A glutamate juts from a helix of the Helicobacter DNA repair protein methylated-DNA--protein-cysteine methyltransferase, placing a negative charge beside a patch of small alanine and glycine residues. This surface is the target of a 69-residue minibinder. Nothing here comes from experiment: both the structures and the effects on binding are computational predictions.

The target sequence: MILAFFKPPKSFPSPYLALRTDEKGLVSLDFVTQVQSTPKPNILMQAVLEALEGYFSGGLKNFDLPLSLEGSPFEKQVWHALQNIPYAQTRTYQEIAQAINKPKAYRAVGNANHKNPCPIVIPCHRVLPKNGGLGGYGGGTETKEWLLGHEKKVLGQ

The starting binder: SSRDEMRRFLVRRLRKAGVSEETIKQFKKEVKEKEKELPPIEALFEVYGPVRKKYGIKPKGVDGEDLSQ

Folding the sequences together gives this model.
Amino acid sequence: MILAFFKPPKSFPSPYLALRTDEKGLVSLDFVTQVQSTPKPNILMQAVLEALEGYFSGGLKNFDLPLSLEGSPFEKQVWHALQNIPYAQTRTYQEIAQAINKPKAYRAVGNANHKNPCPIVIPCHRVLPKNGGLGGYGGGTETKEWLLGHEKKVLGQ
Amino acid sequence: SSRDEMRRFLVRRLRKAGVSEETIKQFKKEVKEKEKELPPIEALFEVYGPVRKKYGIKPKGVDGEDLSQ
């Protein structure tokens, strides 16, 4: 397991991102407030860090990074479906449930969306409630709004 | 398509740093050659590393120590 840190733009709600990779790919992306000393990134971690730079600068809209995800078969199915949501577009939880051929499982899709180990790279911020608002999205609402606003701004350029 | 997007992004970074179009053409050629040995993203970064270093482009990431305040 290799650890690295990325500094997003100053306007982003979290001052740092913590990234973990194994030999298979990106394991996790976490929003953190502190960093620590880390070894020099290997080739895979360098790719992750460059992709994040591309995303935040507006130069990269799609990620092509190997992932090493742990979770139930259902959770992995949801996370893979999230990756198909186009840049600056959104889907409802019900639309994701339909895309995985489990149209009645939209609440379980919401739970899996919340447990996403690699936010940003797996675009859980692009899934919204049907009512068109962010709703009672506690803790991460500012981050979700920032990411959606960023993508709209980049697309409009 | 997404793999091509990463390569195009790195090419734009090289151009912004003043790298010549001939060097960029050689970079793309070497990436294709390296893909015969490595998965595409690893091939791309194996070739990118020496090129970015030659032109003084620092690797991305935060090198920090958390000494607790």

That glutamate is the target's E50. The binder's first helix runs past it toward the target loop spanning G59 to D64, its third helix sets F45 against target Q46, A47 and E50, and its tail reaches the strand holding target F5 and F6. Each variant is made from the reference, the best design so far, which at first is the starting binder.

What does F to L at position 9 do? Predicted binding is essentially unchanged. In the binder's first helix, F9 lies against target E53, G54 and G59, while the smaller leucine keeps only G54. Binder M6 and R13 settle against target E50, which may offset the loss. The reference keeps F9.

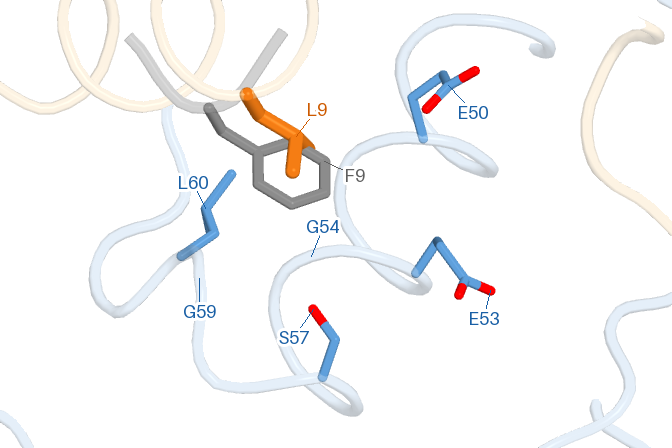
F to L at binder position 9, with the old side chain gray, the new one orange, and target residues including E53, G54 and G59 blue. In every panel, a dashed line is a polar contact in that particular model; the discussion ignores those that don't recur across predictions.

Does E to Q at position 65, in the tail, matter? The replacement is predicted to be tolerated, without a gain, and is not kept. Either side chain only grazes target S37, so the charge seems to have little to do at this edge of the interface.

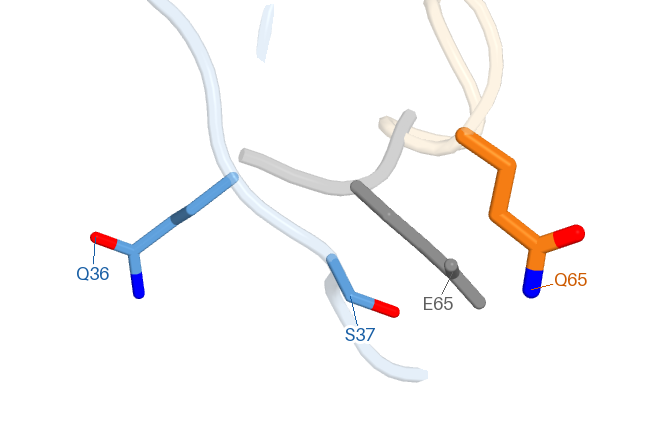
E to Q at binder position 65, beside target Q36 and S37.

How about R to H at position 3? Predicted binding stays about level. This residue near the start of the first helix hydrogen bonds to target D64 through its backbone. Histidine preserves that bond and adds one from its side chain, while binder E42 loses touch with target I43. R3 stays.

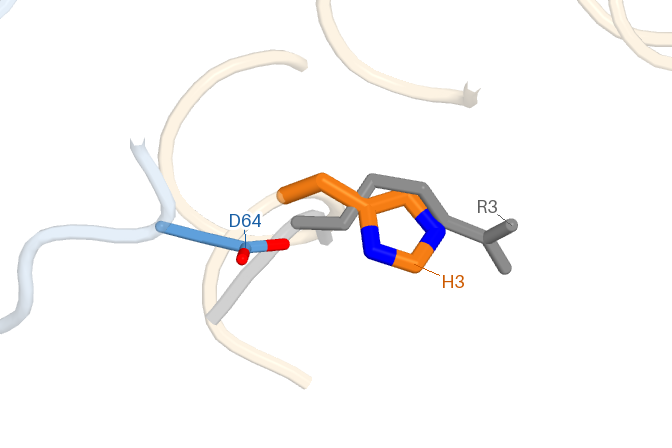
R to H at binder position 3, beside target D64.

What happens when the tail takes G to I at position 61, G to S at position 64 and D to I at position 66? Predicted binding is weaker, and the set is dropped. Binder I61 meets target L49, but neighboring K60 stops resting on target L49 and E50, and binder S64 and I66 find no lasting partner. The glycines may give the tail flexibility it needs, though no single replacement can be blamed.

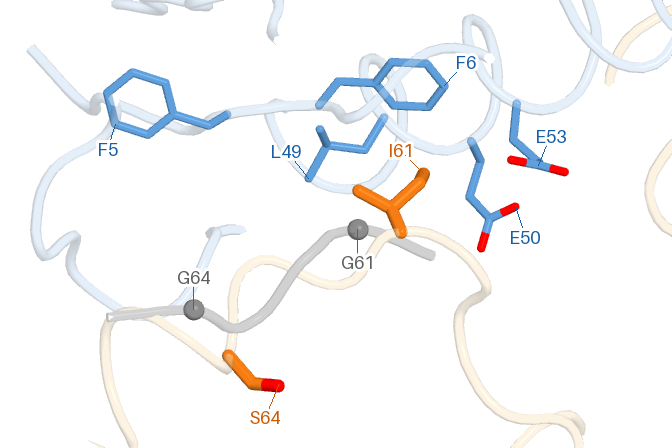
G to S at position 64 and G to I at position 61 near target F5, L49 and E50, with the old binder overlaid on the new pose.

What comes of R to A at position 13? Predicted binding is improved, and this variant becomes the reference. Binder R13 forms a salt bridge from the first helix to target E50, whereas alanine makes no steady contact. With the arginine gone, binder K60 takes up the bridge and binder V62 gains contact with target V35. A plausible reading is that the arginine competes with the tail for the same acid, and removing it lets the tail seat better.

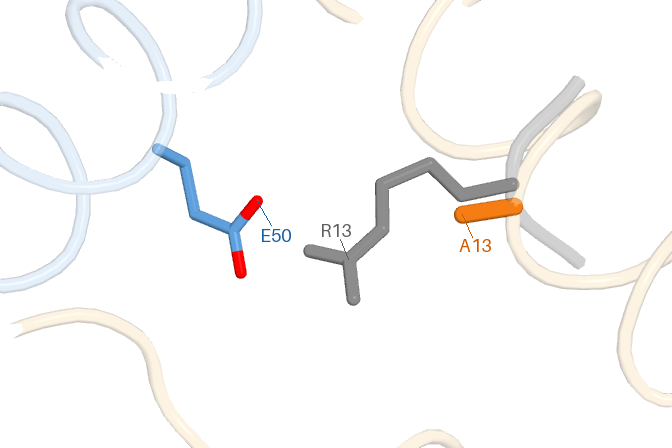
R to A at binder position 13, beside target E50.

And I to N at position 41, in the third helix? This is predicted to be severely damaging, so I41 stays. Isoleucine rests against target P66, while asparagine only brushes target D64, L65 and P66. The side chains are similar in size, which suggests that nonpolar character matters here: an amide is costly to pull from water unless it finds a hydrogen bond partner.

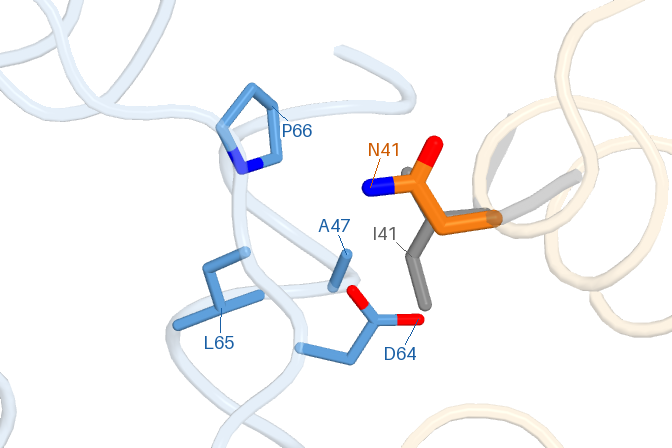
I to N at binder position 41, near target D64, L65 and P66.

What follows from combining L to H at position 10, R to T at position 12 and F to W at position 45? Predicted binding is far weaker, and the variant cannot be placed reliably on the target. In the reference, binder L10 touches target E50, binder R12 hydrogen bonds to the backbone of target G59, and binder F45 covers target Q46, A47 and E50. Disturbing any of these could be responsible, and none of the replacements is kept.

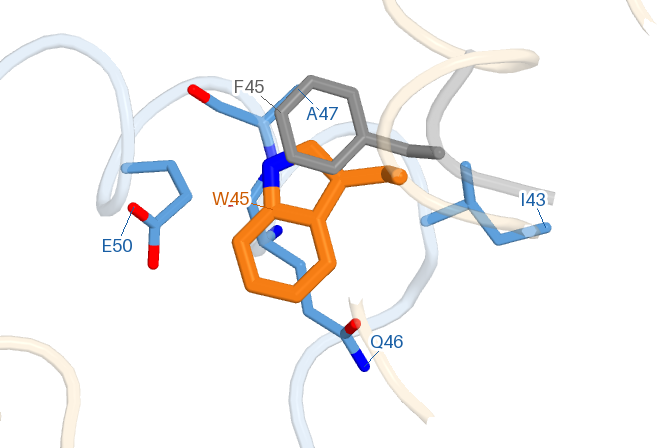
F to W at binder position 45, with target I43, Q46, A47 and E50.

How does the binder fare with S to K at position 2, M to F at position 6 and K to E at position 60? The combination is expected to reduce affinity and is set aside. Binder K2 adds contact with target N62, and binder F6 spreads onto target A47 and E50. However, binder E60 forfeits the salt bridge to target E50 and puts a negative charge near target E53. Repulsion is a likely cause, although this variant does not isolate it.

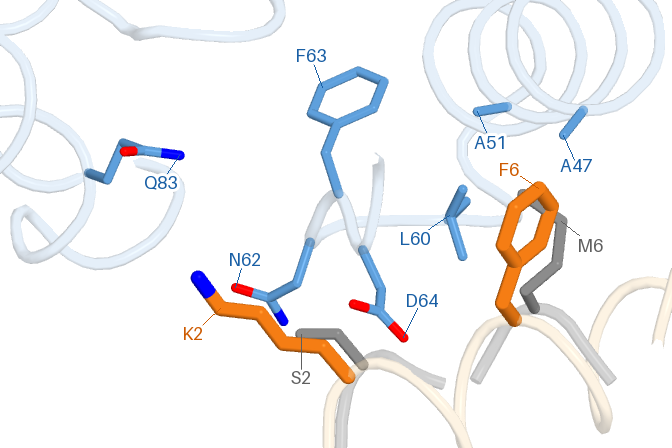
M to F at position 6 and S to K at position 2, near target A47, A51, L60, N62 and D64.

Does S to H at position 2 make a difference? Predicted binding is about the same, and S2 remains. Histidine leans on target N62 where serine leans on target D64, apparently an even trade along the same loop.

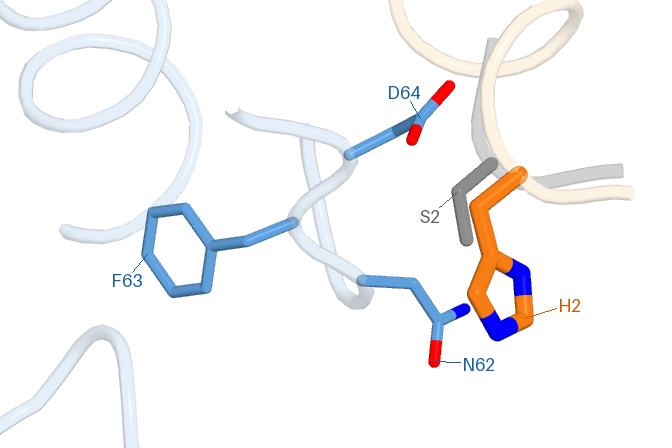
S to H at binder position 2, beside target N62, F63 and D64.

What about F to H at position 9, E to R at position 42 and K to Q at position 60? Together they are predicted to be tolerated, leaving the reference in place. Binder H9 hydrogen bonds to target E53, while binder R42 largely lets go of target I43 and L44. Binder Q60 loses the salt bridge but still lies along target L49, E50 and E53. The bridge therefore seems dispensable, at least in this company.

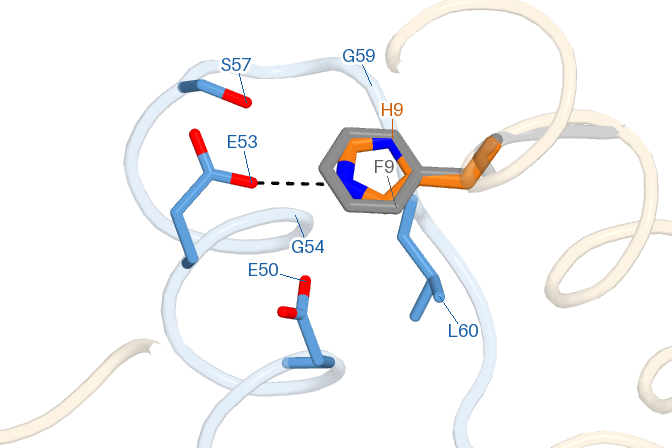
F to H at binder position 9, near target E53, G54 and G59.

Where do E to D at position 5, F to R at position 9 and L to K at position 67 lead? Predicted binding is sharply reduced, with no dependable model of the complex, and the variant is dropped. In the reference, binder E5 hydrogen bonds to the backbone of target K61 and N62 and to the N62 side chain. Aspartate may be too short to do likewise, and arginine may fit poorly over target G54. Binder L67 has no steady contact to lose, but the effects cannot be separated.

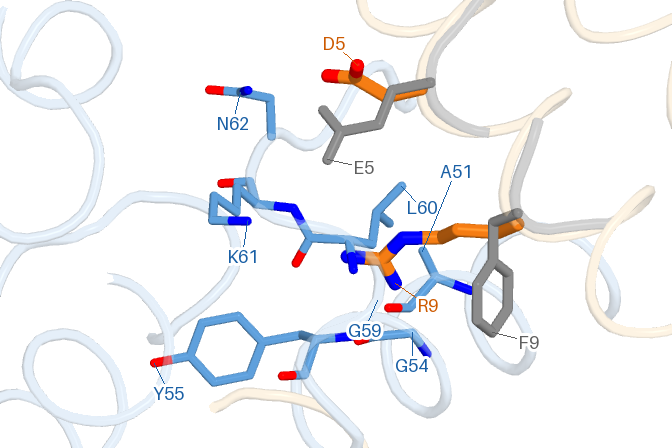
F to R at position 9 and E to D at position 5 near target G54, K61 and N62, with the variant overlaid on the earlier design's pose.

What does F to W at position 45 do alone? It is predicted to weaken binding drastically, and no reliable bound arrangement emerges. Binder F45 fits against target Q46, A47 and E50, where the larger indole probably lacks room. This replacement would be enough to explain the earlier combined variant containing it, though that does not clear the replacements at positions 10 and 12. F45 stays.

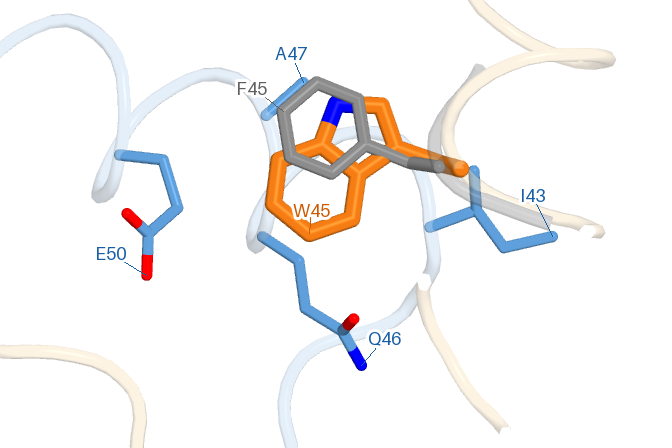
F to W at binder position 45, facing target Q46, A47 and E50.

And F to H at position 45? Predicted binding is reduced, though less steeply than with tryptophan. Histidine keeps target A47 and E50 but loses Q46, and binder I41 slips off target P66. With both a bulkier ring and a smaller, polar one disfavored, the site appears to suit phenylalanine's size and greasiness, and the reference retains it.

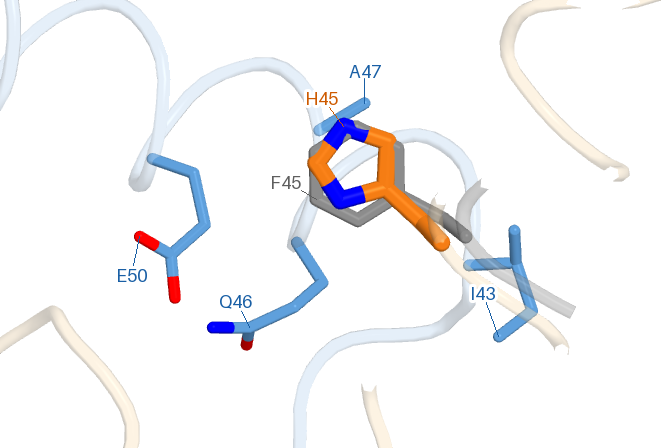
F to H at binder position 45, facing target Q46, A47 and E50.

How does F to W at position 9 turn out? Predicted binding is effectively unchanged, so it is not adopted. Tryptophan keeps the contacts with target E53, G54 and G59, reaches target L60, and hydrogen bonds to the backbone and side chain of target E50. The contacts do not explain why this brings no gain.

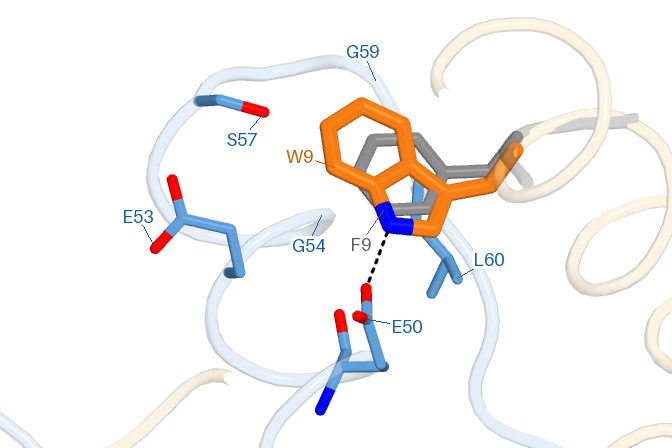
F to W at binder position 9, among target E50, E53, G54, G59 and L60.

What if the first helix takes S to Y at position 2, E to H at position 5 and M to W at position 6? The set is predicted to be highly damaging, leaves the binder's placement uncertain, and is discarded. It removes the glutamate that bonds to target K61 and N62, and introduces a large ring where methionine meets target A51 and L60. Lost hydrogen bonds, crowding or both could be at work.

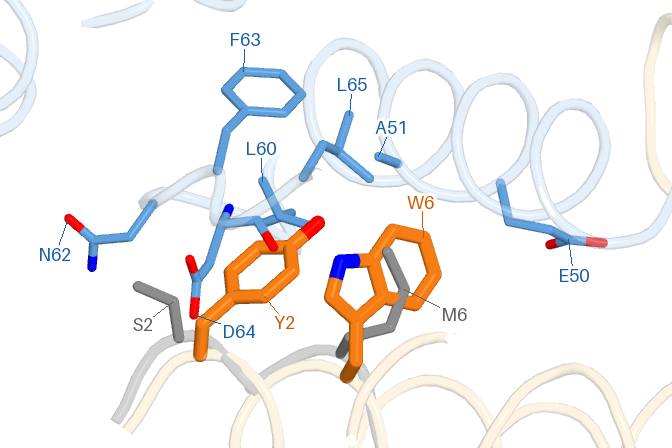
S to Y at position 2 and M to W at position 6, near target A51, L60, N62 and D64.

What is the effect of R to S at position 3? It is predicted to be tolerated, and the reference stands. In that design binder R3 only skims target D64, and serine makes a backbone hydrogen bond to it. Such a bond needs no particular side chain, which fits the similar result with histidine.

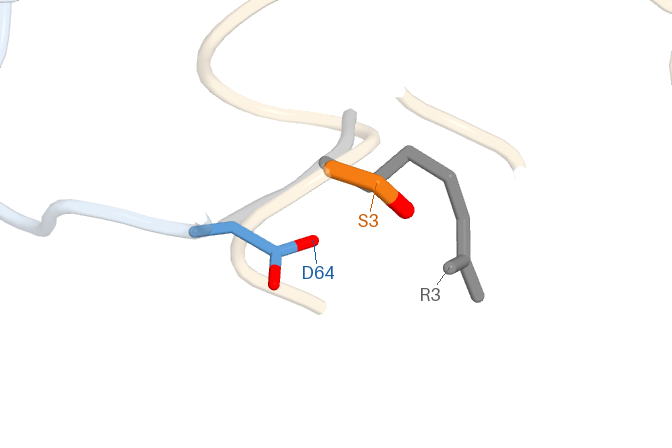
R to S at binder position 3, beside target D64.

How do S to K at position 2, M to F at position 6 and F to Y at position 9 work together? They are expected to enhance affinity, and this variant becomes the reference. Binder K2 spans target N62 and D64. Binder F6 keeps methionine's contacts with target A51 and L60 and extends over A47 and E50, plausibly because the small alanines leave room for a ring. Binder Y9 gives up target E53 but hydrogen bonds to the backbone of target G54. No replacement can take sole credit, but the first two also occur in the weaker variant carrying binder E60, which adds to the suspicion against that glutamate.

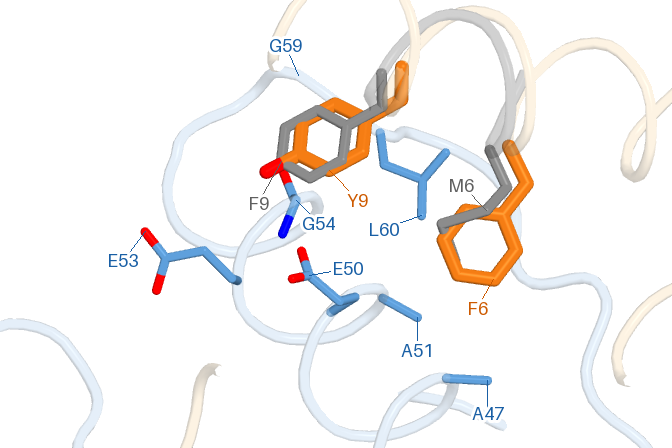
F to Y at position 9 and M to F at position 6, with target A47, E50, A51, G54 and L60.

What do P to S at position 59, D to L at position 63 and L to Y at position 67 bring to the tail? Predicted binding is largely unchanged. None of the old residues has a steady target contact, whereas binder S59 hydrogen bonds to target E50, binder L63 meets target F5, K7 and Y16, and binder Y67 reaches target K40 and P41. The binder also shifts, and its R52 takes over from K60 in the bridge to target E50. One arrangement seems to be exchanged for a comparable one, and the replacements are not kept.

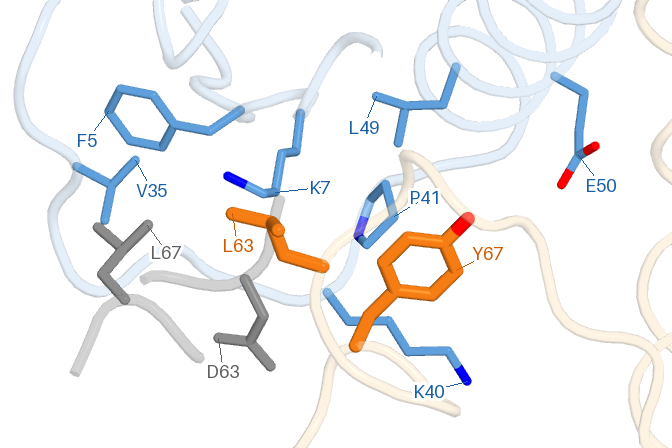
L to Y at position 67 and D to L at position 63 near target F5, K7, K40 and P41, with the old binder overlaid on the new pose.

The best design overall carries S to K at position 2, M to F at position 6, F to Y at position 9 and R to A at position 13. Its predicted binding is much stronger than that of the starting binder, and its interface is modelled with confidence.

Its sequence: SKRDEFRRYLVRALRKAGVSEETIKQFKKEVKEKEKELPPIEALFEVYGPVRKKYGIKPKGVDGEDLSQ

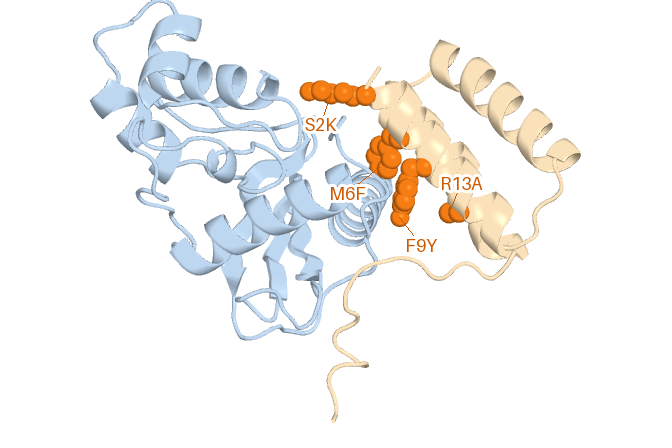
The whole final complex, with the target pale blue, the binder pale orange, and side chains that differ from the start as orange spheres.

Against this target, the predictions favor nonpolar anchors on the binder's third helix: isoleucine at position 41 and phenylalanine at position 45, each supported by single replacements. On the first helix they favor K2, F6 and Y9 as a group, with alanine over arginine at position 13. Binder E5 looks worth preserving for its hydrogen bonds to the target loop, although it is only ever replaced alongside other residues. Position 3 is permissive, and position 9 accepts leucine or several kinds of ring. In the tail, binder V62 pairs backbone to backbone with target F5, and position 60 appears to suit a long positive or neutral side chain.

The predictions argue most clearly against asparagine at position 41 and tryptophan or histidine at position 45. More tentatively, they disfavor replacing the tail's glycines or putting an acid at position 60, next to the target's E50 and E53.